Student: The target is a putative pterin-4-alpha-carbinolamine dehydratase from Gemmatimonadota.

Target sequence: MSEQLPDLDIQRALGKLPGWARRGNALVKTYKFRTFRAGIDFVDRAAAVADRMEHHPDIDIRYTKITCTLSTHDAGGITQKDLTLAGELDGLAGEQLA

Starting binder sequence: QRPPPRPGLTLRFSNGSSNEDHEAALLRLLDTLAANASPENRRAIERAKRAVRRTRLREPVEVPLRN

Tutor: Every structure and outcome here comes from computation rather than measurement.

Student: In the model, do the binder mutations S14D, N15L and N67Q tighten or loosen the complex?

Tutor: They tighten the modelled complex, so this variant becomes the reference, the design we build on and compare against. D14 keeps a backbone hydrogen bond to target I61 and trades a hydrogen bond to target D60 for a salt bridge with neighbouring R62. Hydrophobic L15 settles against target F36, I61 and R62, where asparagine only grazed I61. Q67 hydrogen-bonds to target H56. Any of the three could contribute.

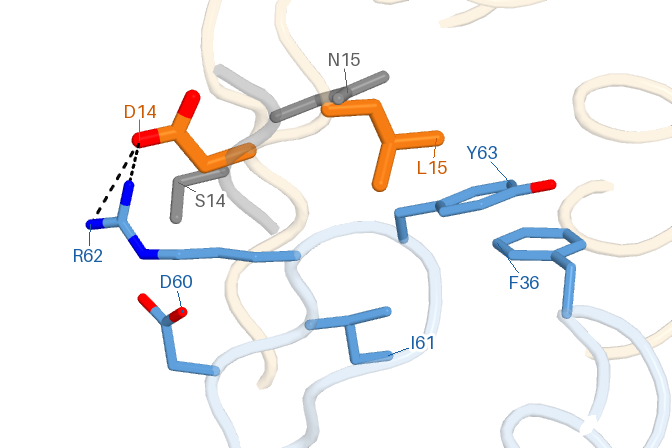
S14D and N15L near target F36, I61 and R62, with old side chains gray, new ones orange and target residues blue. Only one of the repeated predictions is pictured each time, with dashes for its possible hydrogen bonds; the description keeps to bonds found in a majority of the models.

Student: True or false: T32Y strengthens binding.

Tutor: False; predicted binding weakens. T32, on the binder's helix, just brushes target D44, whereas tyrosine presses against it. A bulky ring may be a poor neighbour for that carboxylate.

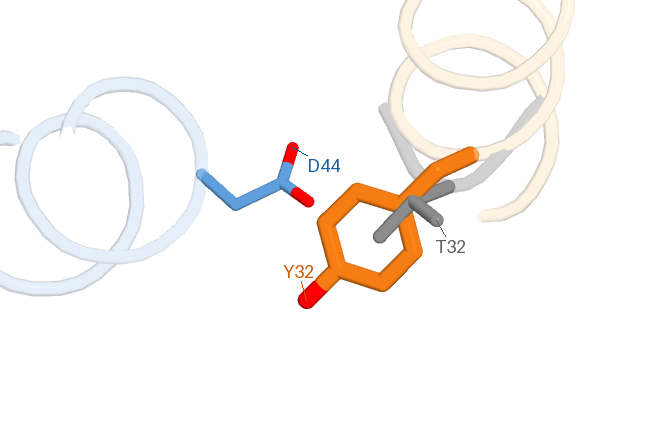
T32Y beside target D44.

Student: Would you expect R6L, L9V and L33N to destabilise the complex?

Tutor: Yes, severely, and the model cannot place the binder reliably. In the reference, strand residue L9 rests on target H56, P57 and I59, L33 skims target A47, and R6 has no lasting contact. The mutations' effects cannot be separated.

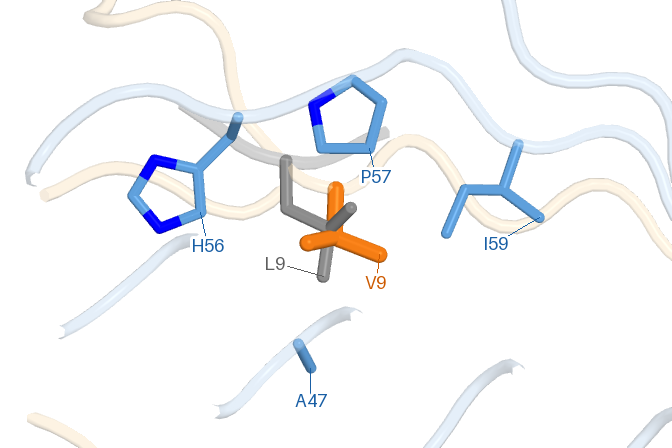
L9V among target A47, H56, P57 and I59.

Student: Briefly: L9A and binding?

Tutor: Little predicted effect. Alanine keeps target H56 but loses P57 and I59. Elsewhere, binder T10 gains a backbone hydrogen bond to target D58, and binder A25 leaves target F36. Leucine's bulk seems dispensable here.

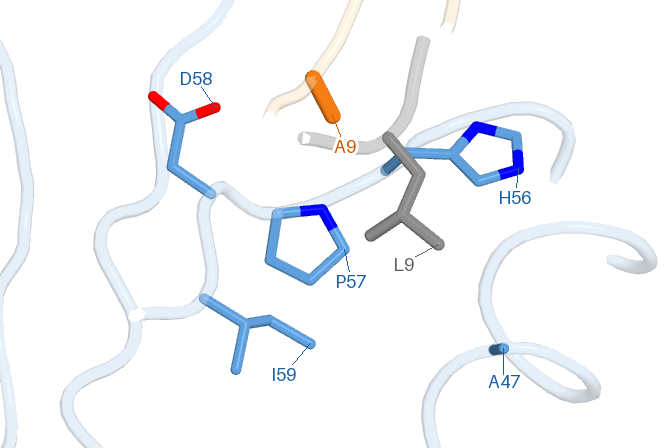
L9A near target H56, P57, D58 and I59.

Student: Does H22W reduce affinity?

Tutor: Yes, predicted affinity falls sharply. Helix residue H22 sits against target F36 and Y63, and with tryptophan no convincing binding arrangement emerges. The larger ring probably does not fit beside those aromatics.

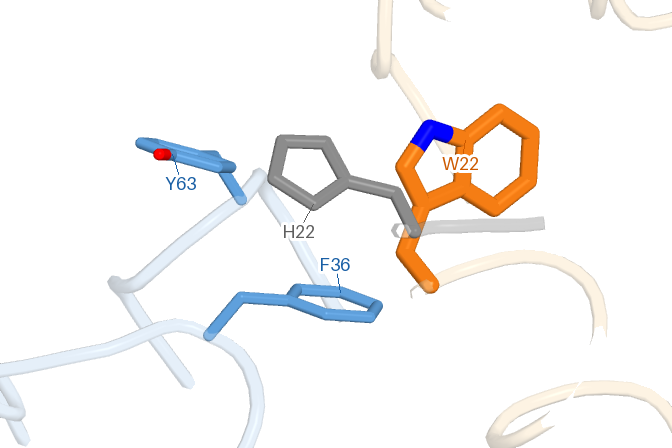
H22W with target F36 and Y63.

Student: Do P4E, F13V and L29A improve recognition of the target?

Tutor: No, modelled recognition is far worse, and the binder's placement becomes uncertain. P4 has no steady partner, but F13 covers target I61, and L29 lies on the target helix at I40, V43 and D44. Shrinking both plausibly removes hydrophobic packing, though neither is tested alone here.

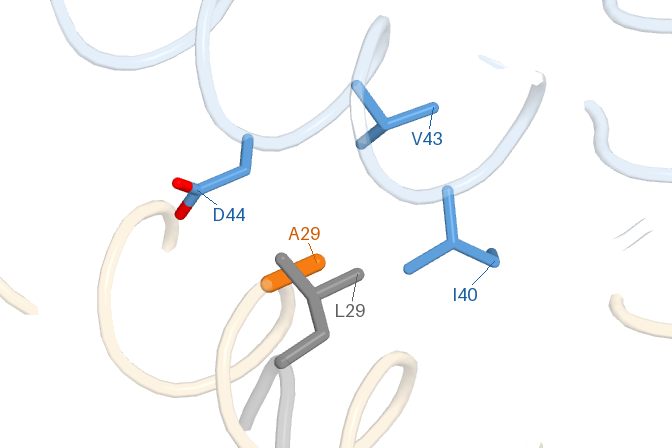
L29A facing target I40, V43 and D44.

Student: Do P4H, L15D and Q67N make the complex tighter or looser?

Tutor: Looser, in the model. Position 4 stays out of contact, and N67 retains the hydrogen bond to target H56. D15 loses leucine's packing against target F36, I61 and R62, and the binder shifts, taking its L9 off target H56 and P57. A charge at that largely hydrophobic patch is the likeliest cause, but it is not isolated.

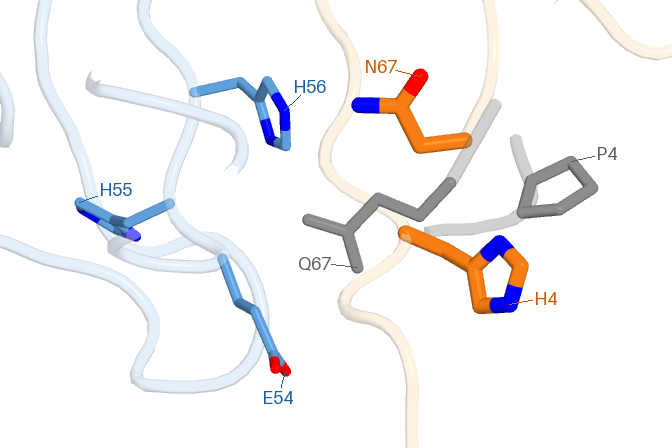
Q67N and P4H with target E54, H55 and H56.

Student: True or false: R6A, L9N and L29I strengthen binding.

Tutor: False; computed binding is much weaker, with no dependable pose. Polar asparagine may suit L9's site poorly, or isoleucine's branching may spoil L29's fit on the target helix.

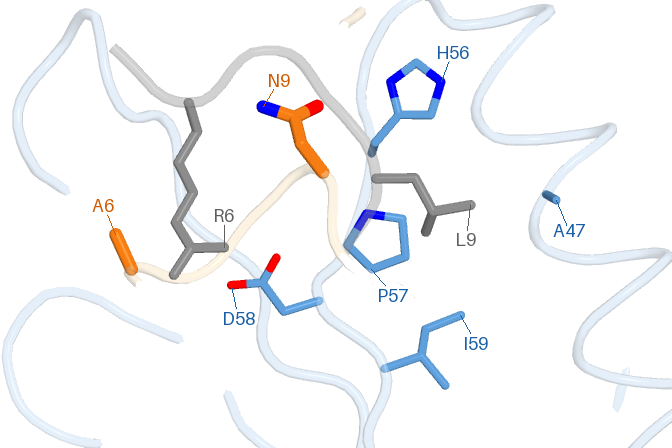
L9N and R6A laid onto the reference pose, with target A47, H56, P57 and I59.

Student: Should P5V destabilise the complex?

Tutor: No, predicted stability stays about the same. Proline and valine alike only graze target H73 from this loop.

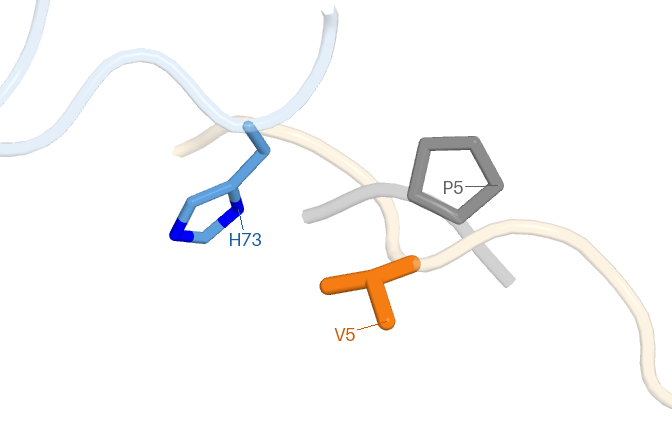
P5V near target H73.

Student: In short, what does F13M do to binding?

Tutor: Very little, by prediction. Methionine keeps the contact with target I61 and also reaches F36, so a flexible hydrophobic chain can apparently replace the ring on this strand.

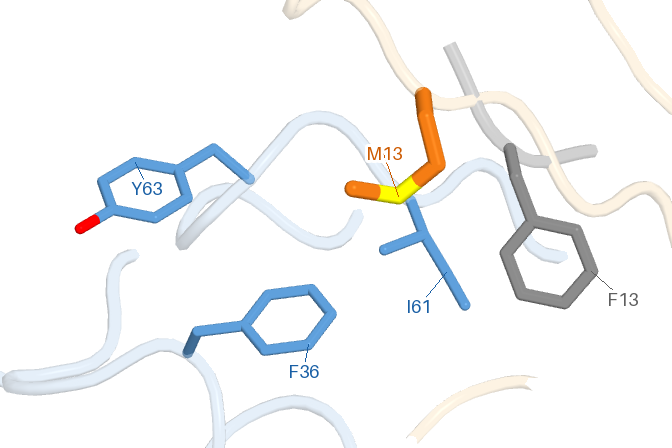
F13M with target F36, I61 and Y63.

Student: Does L9I lower affinity?

Tutor: No, computed affinity seems steady. Isoleucine stays on target H56 and exchanges P57 and I59 for A47. As with alanine, the site accepts a different nonpolar shape.

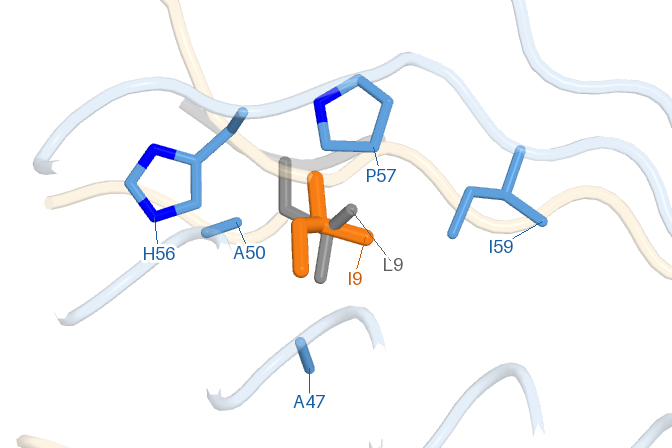
L9I among target A47, H56, P57 and I59.

Student: Do D14S, H22D and E23D confer better recognition?

Tutor: No; predicted recognition is essentially unaffected. S14 loses the salt bridge to target R62 but keeps the backbone bond to I61. D22 retains target F36 while losing Y63, and position 23 has no stable contact either way. The salt bridge looks optional, although opposing effects could be cancelling.

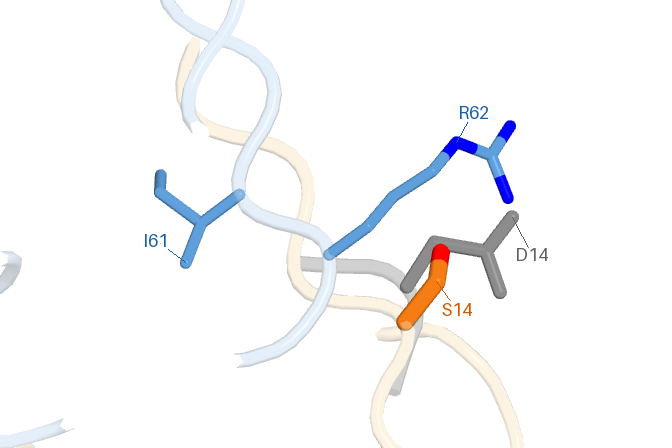
D14S beside target I61 and R62.

Student: Does P5Y tighten or loosen the complex?

Tutor: Neither; the modelled complex is about as stable. Tyrosine gives up proline's faint touch on target H73, which apparently matters little.

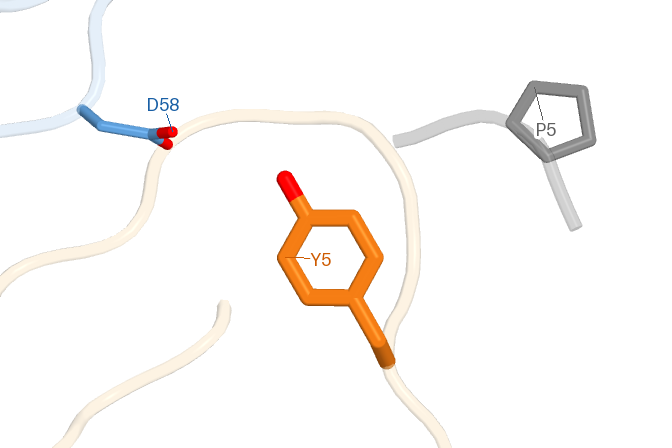
P5Y with target D58, the old binder laid onto the new pose.

Student: True or false: P5E, L26Y and L29R strengthen binding.

Tutor: False; predicted binding drops steeply, and no trustworthy complex emerges. P5 and L26 have little or no target contact in the reference. Arginine brings a charge to where L29 meets target I40 and V43, making it a suspect, though the others may contribute.

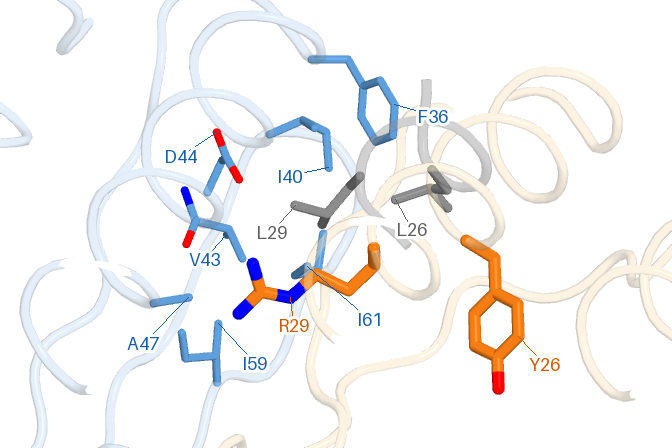
L29R and L26Y laid onto the reference pose, near target F36, I40, V43 and D44.

Student: Would you expect L29K alone to destabilise the complex?

Tutor: Yes, the model suggests a large loss and gives no reliable placement. Lysine might seem a good partner for target D44, but leucine also covers I40 and V43, and that hydrophobic fit probably matters more. Position 29 alone is enough to upset the interface.

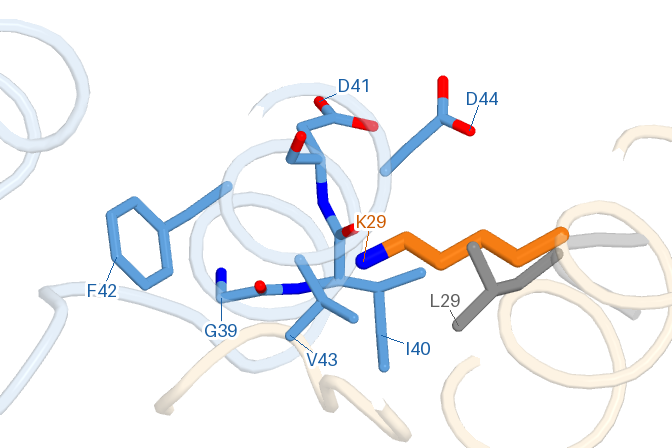
L29K laid onto the reference pose, near target I40, V43 and D44.

Student: Briefly: R12K and binding?

Tutor: No appreciable effect is predicted. Lysine keeps the backbone hydrogen bonds to target I59 and I61 and the contact with D60, although its charge lies near target R62. Pairing between strands uses the backbone, which may explain the tolerance.

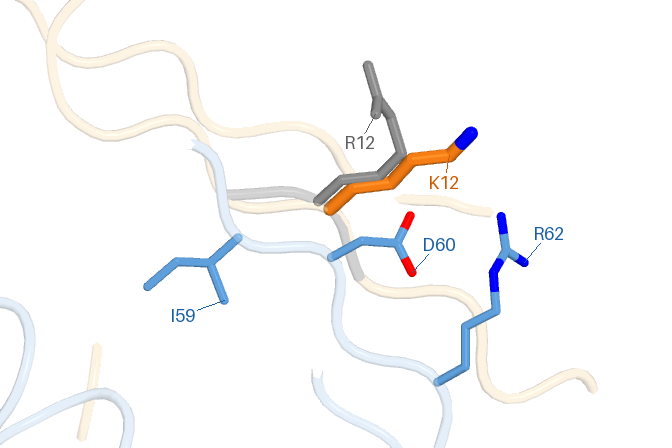
R12K with target I59, D60 and R62.

Student: Does H22Q reduce affinity?

Tutor: No, predicted affinity rises greatly, and this variant becomes the reference. Glutamine touches target F36 and Y63, as histidine does, but binder L15 and S17 now form backbone hydrogen bonds to target Y63. The slimmer, flexible side chain may let that loop settle. The gain comes despite L15 leaving target R62 and binder D14 approaching the like charge of target D60.

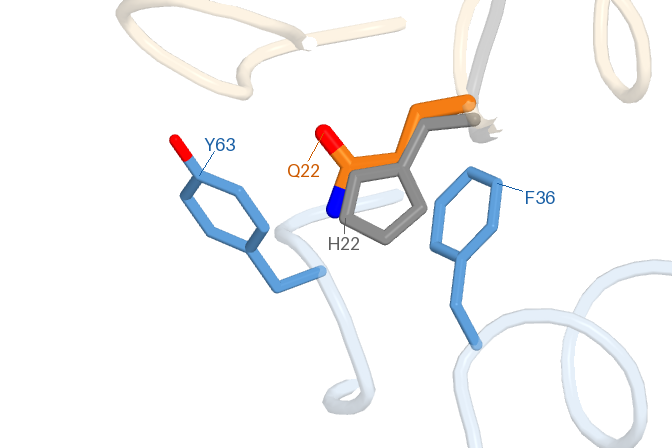
H22Q with target F36 and Y63.

Student: Does T32S improve recognition?

Tutor: Yes, modelled recognition improves, and this variant is the new reference. Serine hydrogen-bonds to target D44, which threonine hardly reaches. Dropping the methyl group may free the hydroxyl to turn toward the carboxylate, and a preference for small size would also fit the tyrosine result.

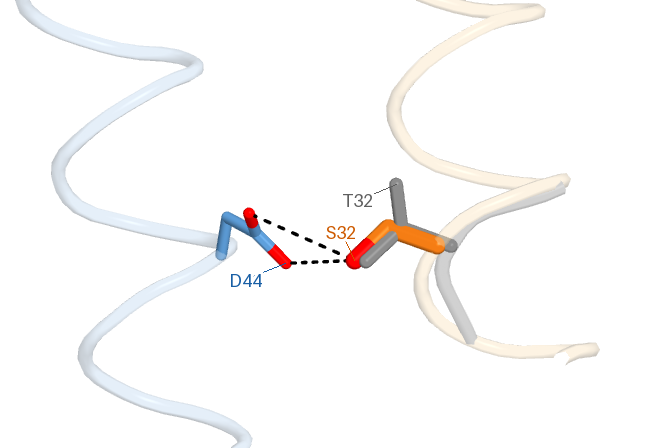
T32S beside target D44.

Student: Is the complex tighter or looser with S17D?

Tutor: Much looser, in the prediction. S17 hydrogen-bonds to target Y63 through both backbone and side chain. Aspartate holds no lasting contact, and binder L15 slips from target Y63 toward R62. The loop seems to depend on that small, neutral hydrogen-bonding residue.

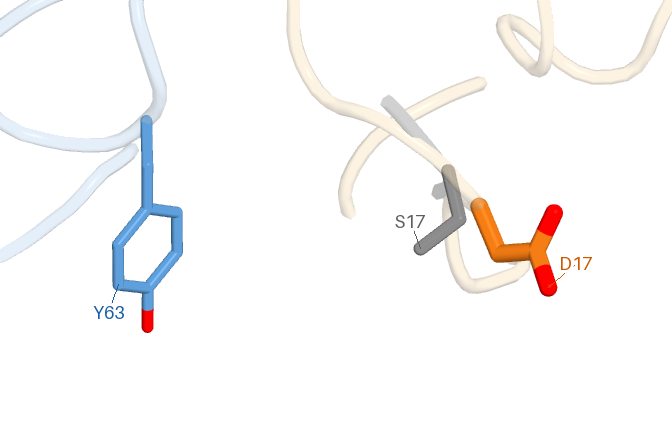
S17D beside target Y63.

Student: Which design comes out best overall?

Tutor: The one carrying S14D, N15L, H22Q, T32S and N67Q. It is predicted to bind far better than the start, with a confidently modelled interface.

Final sequence: QRPPPRPGLTLRFDLGSSNEDQEAALLRLLDSLAANASPENRRAIERAKRAVRRTRLREPVEVPLRQ

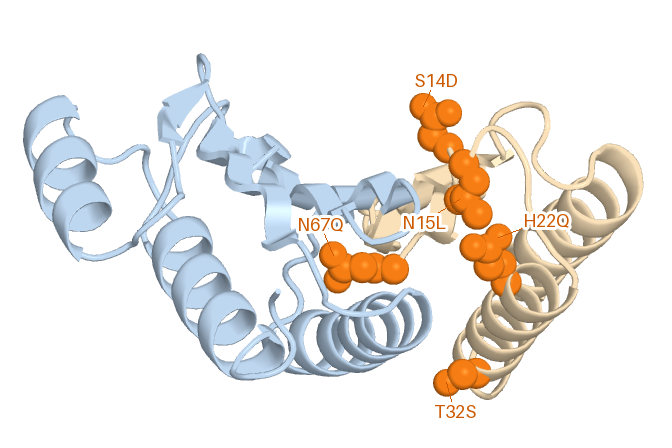
The final complex, with the target pale blue, the binder pale orange and side chains that differ from the start as orange spheres.

Student: What does this target want from a binder?

Tutor: The predictions favor a strand whose backbone, from binder positions 10 to 14, pairs with target I59 and I61, supported by hydrophobic packing. Leucine at 29 suits target I40 and V43, and leucine at 15 appears to suit target F36, I61 and Y63. Position 13 takes phenylalanine or methionine, and position 9 takes leucine, isoleucine or alanine.

Around that packing, they favor neutral polar side chains: glutamine at 22 against target F36 and Y63, serine at 17 bonding to Y63, and serine at 32 bonding to target D44. Binder position 5 is permissive, and 12 accepts arginine or lysine. They disfavor bulky aromatics at 22 and 32, aspartate at 17 and probably 15, and replacing L29, where lysine gives the clearest evidence.